Mutating a minibinder against a bacterial GNAT acetyltransferase

The target, a bacterial GNAT family acetyltransferase: MSAERYVELALDPMSRVTLRPMTDADRPFLERLYASTREEELRPVPWSDAQKTAFLASQYALQHAHYQQHYDGARFDVIEEDGAPIGRLYLSRGEREIRIVDIALIPSHRGRGIGASLIERVIARARKEGASVTIHVERNNPALRLYERLGFRVEEDRGVYLFLAHSAGRA

The starting binder, a 66-residue minibinder: MRELTPDEKLAEWHYHRLALVREFNTRPDVTPEDREMYDEVMEIPPEDFDRFREAYDRFIERLRRR

This is the structural model for those sequences.
């Protein structure tokens, strides 16, 4: 029962990229990672760096609380390269669906194919389970072209964000 | 009109809250009353999304009248 939302990914054993469950000790990293995805939006705000950091930490805390409330039993991982944290990958299994709750990499590790490789592994797992893969992506997210290249299609356009799905194992 | 899921509400809340921070804190013409309304909107958590959207929409309309 506790593993109903659990998703296990099979990664290439020769890969330098690994996944491990997040712990409370990861919070400073996860706050910095979250901030790296939002800090450009705060660039014009005439706040000190400390004020921006505190605001983004509070935003992370609220997002984290939301995820804990709604995804109990899901697989929330830190992405590591050679043992160093470089991102997060949060997956939740539903009925014939694997939802990508969140995926992010620190700026230095974007654009290297790491995200694409991980998403391909999620698709492969969904194929084995007869499931689709879903994600919500903000309209201006630069990764939209990547999702389209990997076979995701826009299922709903909600203005601020798009709901994307890959048929995977339901094709 | 279909009802938003919790994740969709969180996404809209994040987007609009950040947009409000940016818009409000870069304006030169804010009043003490504007600050009070801004603070009220910013205290609304994502779990109370309907209240957040109503308060956000009202505050944005007020700012646009200027």
């Amino acid at each position: 029962m506790s593993a109903e939302r659990y998703v296990e990914l099979a990664l290439d054993p020769m890969s330098r990229v690994t996944l491990r469950p997040m712990t409370d000790a990861d919070r400073p990293f996860l706050e910095r990672l979250y901030a790296s995805t939002r800090e450009e939006e705060l660039r014009p705000v005439p706040w000190s760096d400390a004020q921006k950091t505190a605001f983004l930490a509070s935003q992370y805390a609220l997002q984290h609380a939301h995820y804990q409330q709604h995804y109990d039993g899901a697989r929330f991982d830190v992405i590591e390269e050679d043992g160093a944290p470089i991102g997060r990958l949060y997956l939740s299994r539903g009925e014939r669906e694997i939802r990508i709750v969140d995926i992010a990499l620190i700026p230095s590790h974007r654009g290297r194919g790491i995200g694409a490789s991980l998403i391909e592994r999620v698709i492969a797992r969904a194929r084995k389970e007869g499931a689709s893969v879903t994600i919500h992506v903000e309209r201006n997210n630069p990764a939209l072209r990547l999702y389209e290249r990997l076979g995701f299609r826009v299922e709903e356009d909600r203005g601020v964000y798009l709901f994307l799905a890959h048929s995977a194992g339901r094709a | 009109m279909r009802e938003l899921t919790p994740d969709e509400k969180l996404a809209e809340w994040h987007y609009h809250r950040l947009a409000l921070v940016r818009e409000f804190n870069t304006r030169p013409d804010v009043t003490p009353e504007d600050r009070e309304m801004y603070d009220e909107v910013m205290e609304i958590p994502p779990e109370d999304f309907d209240r957040f959207r109503e308060a956000y929409d009202r505050f944005i309309e007020r700012l646009r009248r200027r």

The binder lays its first helix across the target. Its N-terminal end meets the target's H66, H70 and Y71 and a strand region around H136 and Y161. Further along it passes Y34, R38 and Q59 and reaches a largely hydrophobic patch around W47 and F55.

All structures and effects on binding here are computed, not measured. Each round mutates the running best, which is replaced only when predicted binding improves.

Round 1 changes E to D at position 8 and R to N at position 22. Against the starting design, predicted binding is worse. D8 keeps the hydrogen bond to the target's H136 but stops packing against it. N22 trades packing on the target's E41 for a bond to its backbone and contact with V45. Either shortened side chain could be responsible.

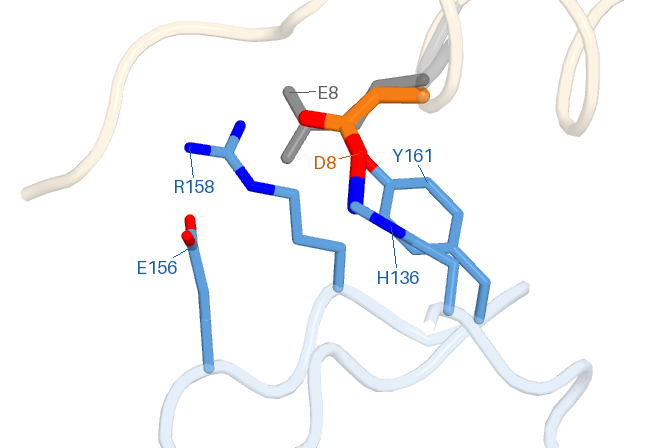
E to D at position 8 near H136 and Y161, with the old side chain gray, the new one orange and target residues blue. Throughout, dashed lines are the polar contacts of just the one model drawn; the text goes by what most predictions agree on, which may be fewer bonds.

In round 2, with P to L at position 46, the binder is predicted to outbind the running best, and the mutation is kept. This loop residue only grazes the target, at L62 before and H66 after. Meanwhile the binder's H14 moves its hydrogen bond from the target's Y34 to the Q59 backbone, and its L10 leaves Y67. These contacts do not readily explain the gain.

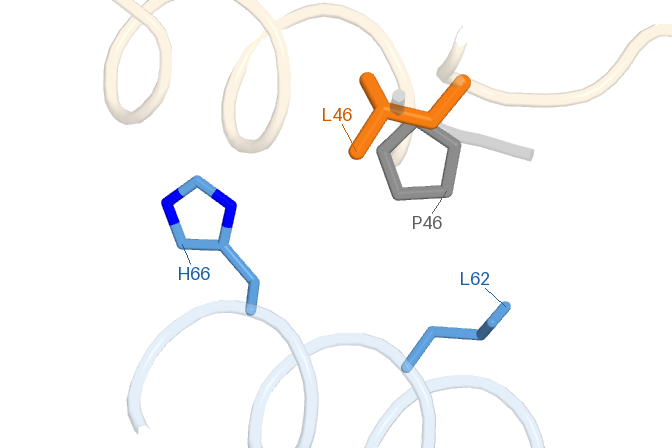
P to L at position 46, with target L62 and H66.

Round 3, L to N at position 10 with H to Y at position 14, weakens predicted binding. N10 holds the target's H66 but loses Q63. Y14 reaches Y34 and R38 while giving up the bond to the Q59 backbone. Lost nonpolar packing or the larger ring may be the cost.

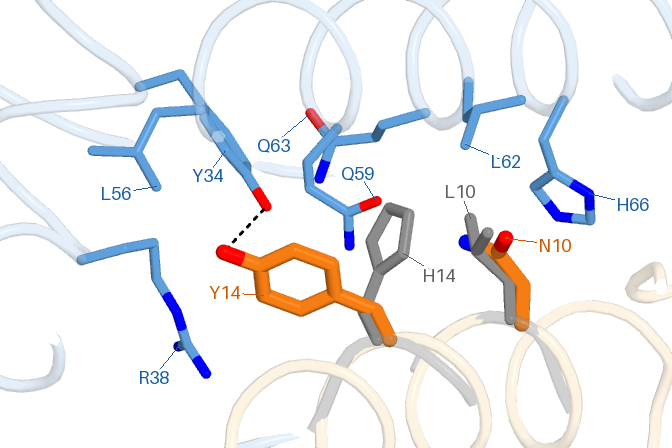
L to N at position 10 and H to Y at position 14, with target Y34, Q59, Q63 and H66.

Round 4 tests L to S at position 4 and M to F at position 42. Predicted binding is equivalent, so the running best stands. S4 turns a glancing contact with the target's R158 into a hydrogen bond, the binder's E8 pairs with that arginine, and F42 packs more firmly on the target's F55. These largely peripheral additions bring no net benefit.

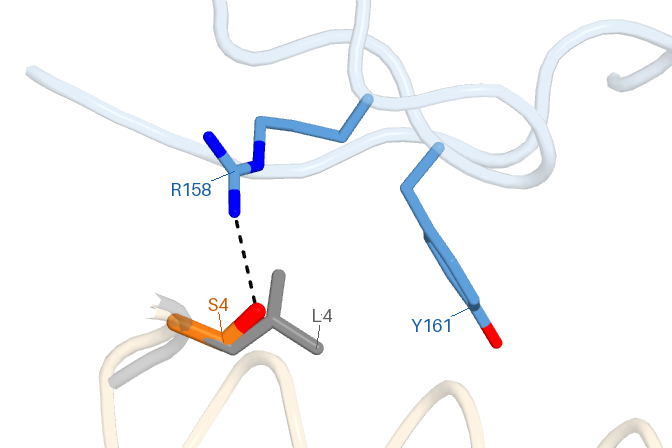
L to S at position 4, with target R158 and Y161.

With P to G at position 6 and H to Y at position 14, the round 5 binder is expected to underperform the running best. Glycine loses proline's packing on the target's H70 and probably loosens the start of the helix. Y14 retains the Q59 backbone bond this time and adds contact with Y34. Tyrosine is again suspect, though again not tested alone.

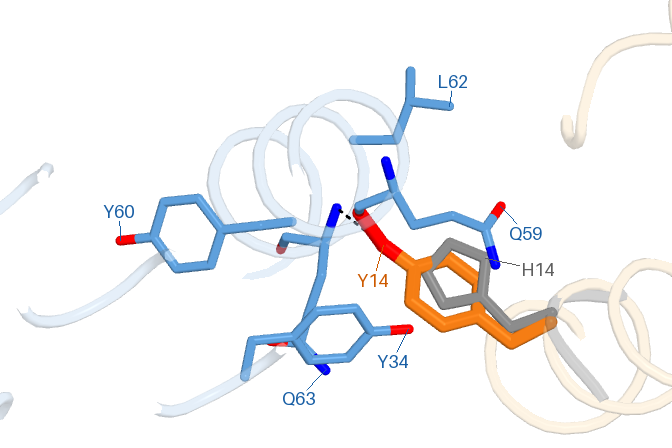
H to Y at position 14, with target Y34, Q59 and Q63.

In round 6, L to M at position 10 and R to Y at position 17 lower predicted affinity. M10 adds the target's Y67 to its contacts, and Y17 replaces a hydrogen bond to Q59 with packing on F55 and Q59. The binder's H14 also loses its Q59 backbone bond, so the extra packing may come at the expense of polar anchoring.

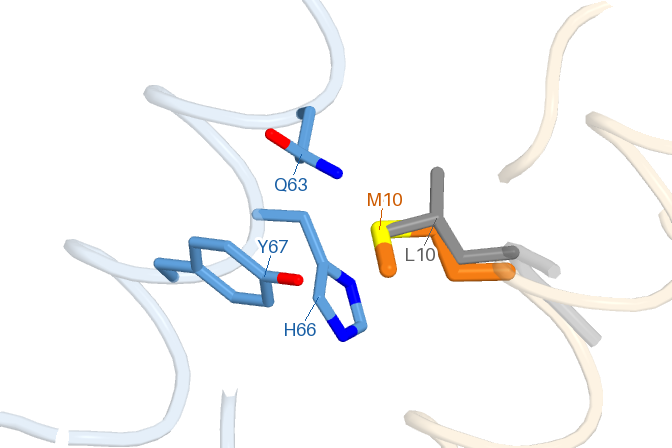
L to M at position 10, with target Q63, H66 and Y67.

Round 7 brings A to I at position 11 and H to Q at position 14. Binding is predicted to be better, and both are carried forward. Alanine had no steady contact, whereas isoleucine reaches the target's H136 and Y161, ring surfaces that suit a branched hydrophobe. Q14 sheds histidine's packing but keeps the Q59 backbone bond. The new packing is a plausible cause, though neither mutation is isolated.

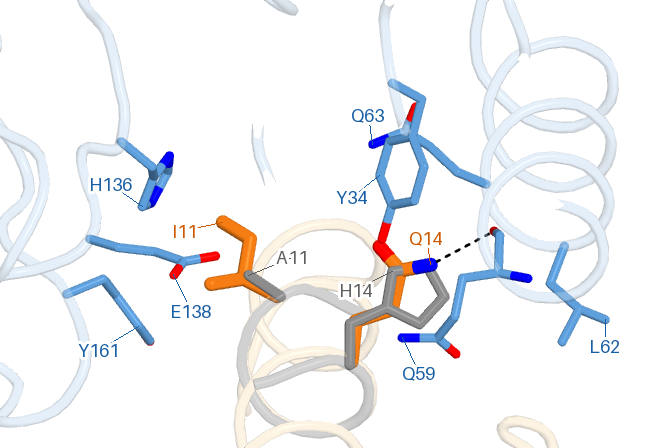
A to I at position 11 and H to Q at position 14, with target Q59, H136 and Y161.

With L to Y at position 18 and V to D at position 21, the round 8 binder is predicted to fall far short of the running best. Y18 extends leucine's contacts to the target's E41, L56 and Q59 and bonds to Y34. D21 loses V45 and puts a carboxylate against W47 and F55. Stripping water from that charge is the likelier penalty.

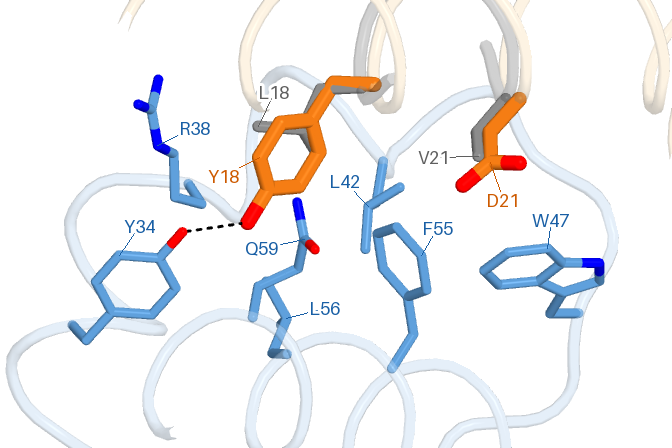
L to Y at position 18 and V to D at position 21, with target Y34, W47 and F55.

Round 9, Q to K at position 14 with L to P at position 18, sharply weakens predicted binding. K14 loses the bond to the target's Q59 backbone and makes a backbone-mediated one with R38. P18 keeps F55 but loses R38 and L42. A mid-helix proline also breaks backbone hydrogen bonding, which may explain why the binder's distant D7 lets go of H66.

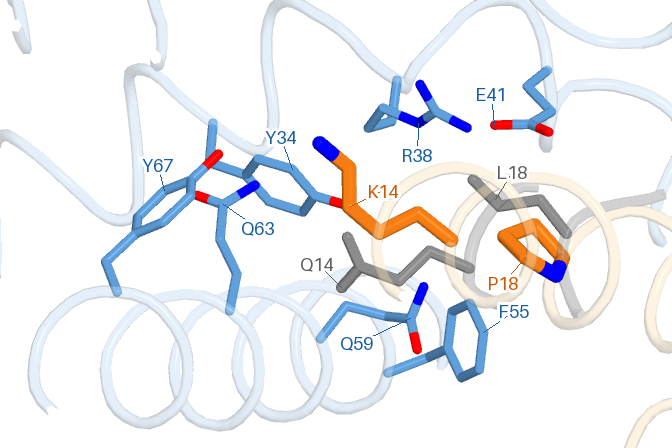
Q to K at position 14 and L to P at position 18, with target R38, F55 and Q59.

Round 10 tests T to F at position 26 alone, and predicted binding is worse. Both residues pack on the target's P44, and the binder's N25 even gains a hydrogen bond to W47. The contacts leave this loss unexplained.

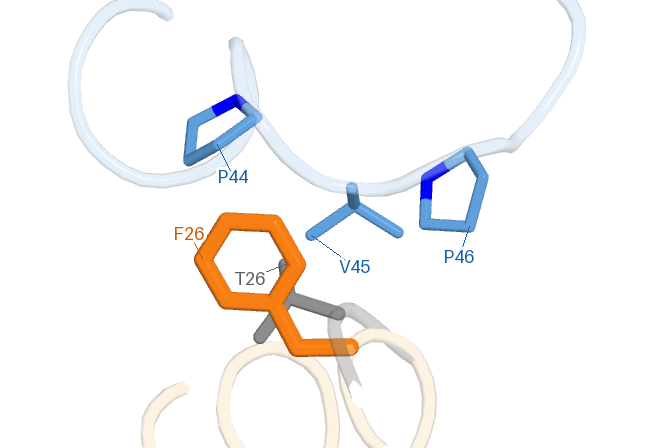
T to F at position 26, with target P44, V45 and P46.

With D to P at position 7 and V to S at position 21, the round 11 binder is expected to bind far more weakly than the running best. P7 packs on the target's H70 and Y71 but loses aspartate's hydrogen bonds to H66 and Y71 and its salt bridge with R99. S21 retains W47 while losing V45 and F55. As in round 8, a polar residue at 21 accompanies a large drop, suggesting that this patch needs a hydrophobe.

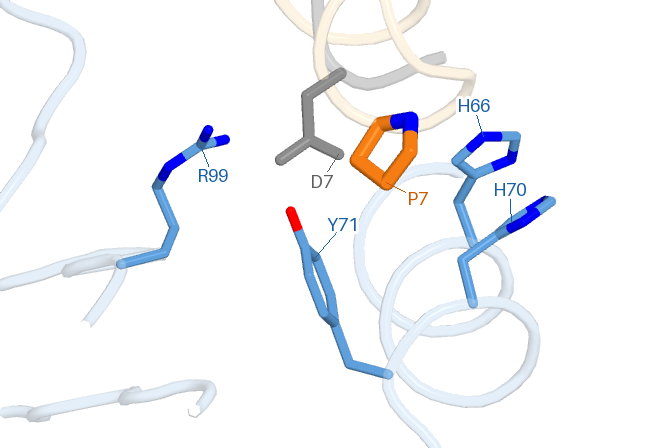
D to P at position 7, with target H66, H70, Y71 and R99.

In round 12, E to K at position 12 leaves predicted binding as it is. Both side chains lie against the target's Y161, so their aliphatic stems probably matter more than their charge.

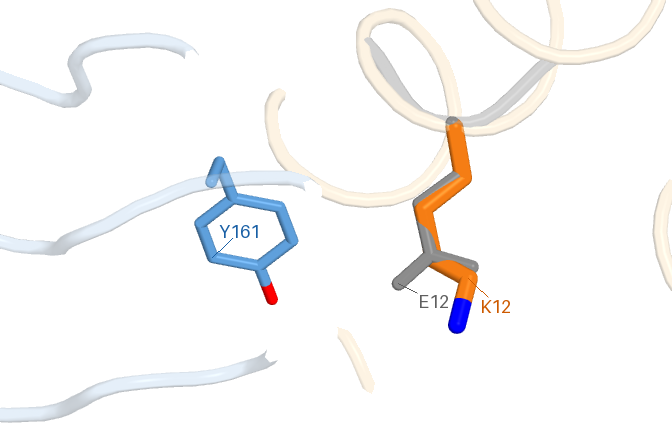
E to K at position 12, with target Y161.

Round 13 changes R to T at position 17 and L to F at position 18. Predicted binding is better, and this becomes the running best. T17 gives up the bond to the target's Q59 and packs on F55. F18 keeps R38, L42 and F55 and adds E41, L56 and Q59, while the binder's Q14 gains hydrogen bonds to Y34 and Q59. The ring seems to fill this pocket better, perhaps helped by a smaller neighbour. Its packing matches that of Y18, which further implicates D21 in round 8.

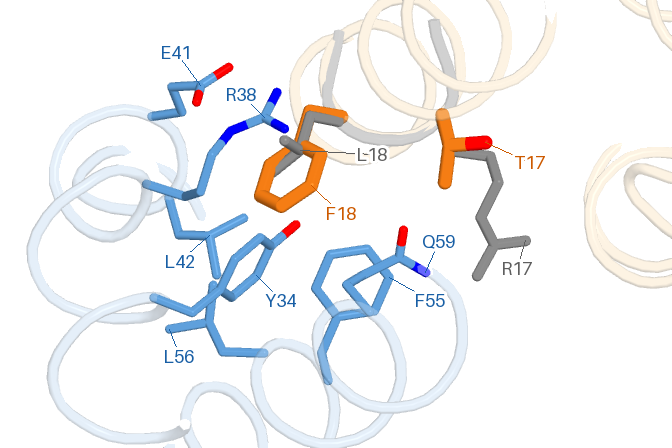
R to T at position 17 and L to F at position 18, with target R38, L42, F55 and Q59.

With E to F at position 8 and W to F at position 13, the round 14 binder is predicted to match the running best. F8 loses the target's H136 but packs on R158 and Y161 and removes a like charge near E156, possibly an even trade. F13 covers L62 as tryptophan did.

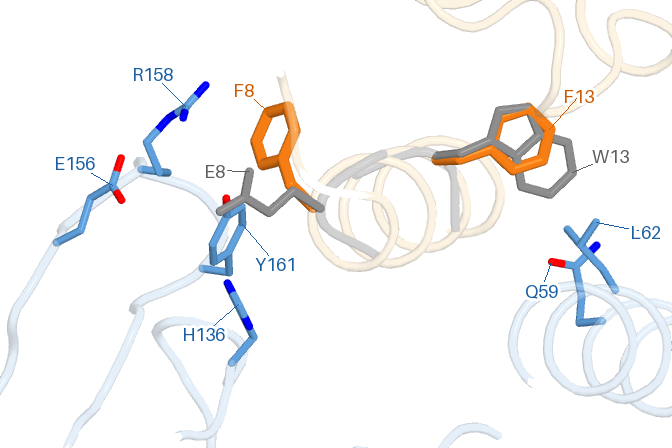
E to F at position 8 and W to F at position 13, with target L62, H136, R158 and Y161.

Round 15, D to H at position 7 with D to R at position 39, leaves predicted affinity about the same. H7 loses the target's R99 and H66 but keeps the Y71 hydrogen bond and adds packing on Y67, V101 and H136. The salt bridge thus looks replaceable. Position 39 has no lasting contact either way.

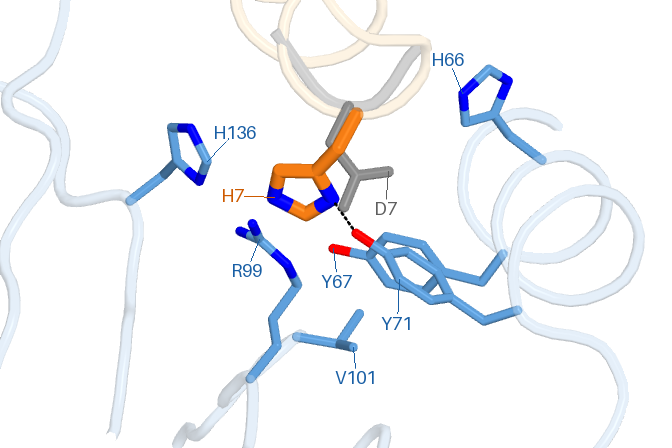
D to H at position 7, with target Y67, Y71, R99, V101 and H136.

Round 16 tests Q to Y at position 14 and F to I at position 18, and predicted binding is worse. Y14 abandons the target's Y34 and Q59 for R38 and E41. I18 reaches only L42 and F55, and the binder's R22 loses its salt bridge with E41. Both the polar network and the pocket packing shrink, and either could account for the loss.

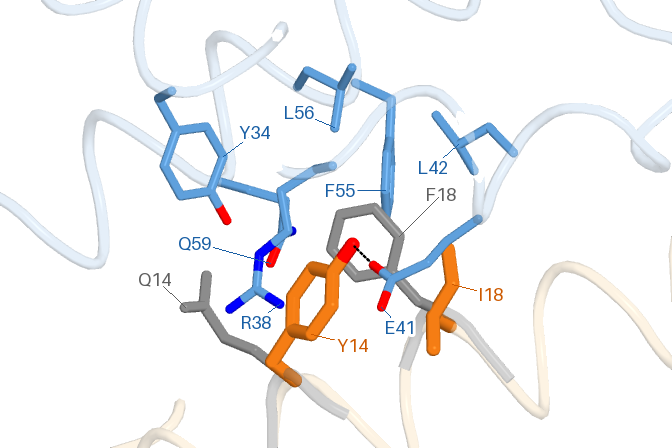
Q to Y at position 14 and F to I at position 18, with target Y34, R38, F55 and Q59.

With E to P at position 3, the round 17 binder is expected to equal the running best. This residue lies in the N-terminal loop, with no steady target contact before or after.

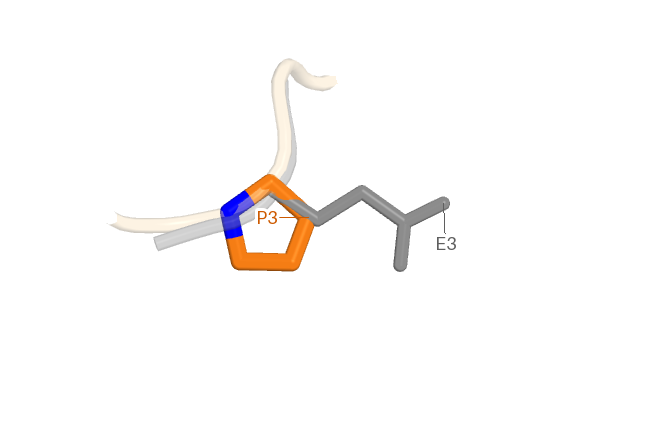
E to P at position 3, with no target residue close enough to draw.

In round 18, L to K at both positions 4 and 10 makes no clear difference to predicted binding. K4 brings a like charge near the target's R158, where leucine made only passing contact. K10 loses Q63 but still packs on H66 and Y67, its long stem presumably standing in for leucine.

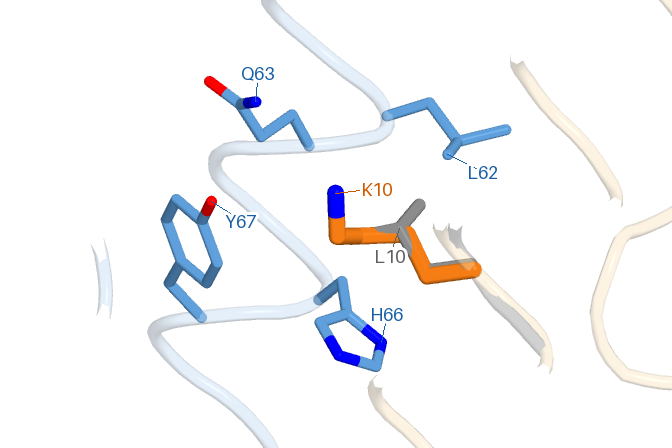
L to K at position 10, with target Q63, H66 and Y67.

Round 19 combines D to H at position 7 with F to Y at position 49. Predicted binding is equivalent. H7 again trades the target's R99 and H66 for wider packing while holding Y71, and position 49, in the third helix, stays clear of the target.

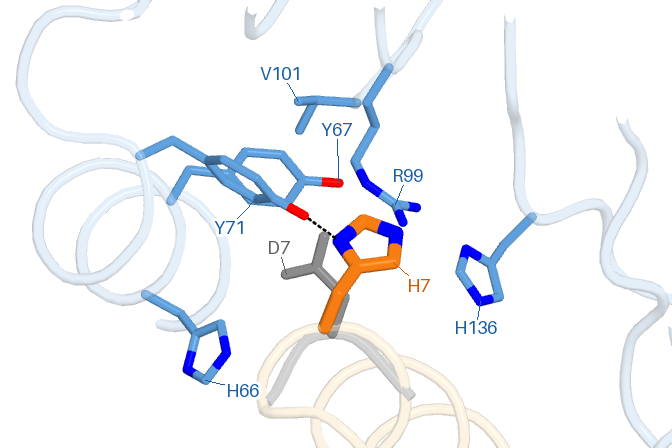
D to H at position 7, with target H66, Y67, Y71 and R99.

The best design overall comes from round 13. It carries P to L at 46, A to I at 11, H to Q at 14, R to T at 17 and L to F at 18. It is predicted to bind far better than the start, with a confidently modelled interface.

Its sequence: MRELTPDEKLIEWQYHTFALVREFNTRPDVTPEDREMYDEVMEIPLEDFDRFREAYDRFIERLRRR

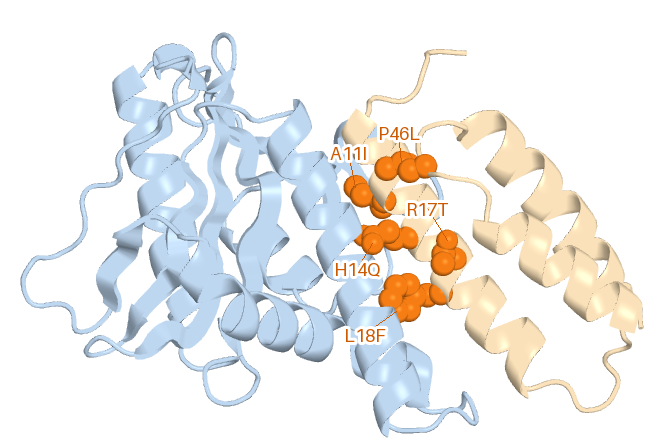
The final complex, with the target pale blue, the binder pale orange and side chains that differ from the start as orange spheres.

The predictions favor an intact first helix carrying the interface, although paired mutations leave most individual preferences as inferences. They favor phenylalanine at 18 in the pocket lined by the target's R38, L42, F55 and L56, a small threonine beside it at 17, and a hydrophobe such as valine at 21 against V45, W47 and F55. Position 11 suits isoleucine against H136 and Y161, and 14 suits glutamine bonding to Y34 and Q59. Position 7 takes aspartate or histidine, both bonding to Y71, and 10 takes leucine or lysine along H66 and Y67. Leucine at loop position 46 helps for unclear reasons, while 3, 4 and 12 tolerate change. The predictions argue against polar residues at 21, proline at 7 or 18, tyrosine at 14 and phenylalanine at 26, and they do not reward added contacts for their own sake.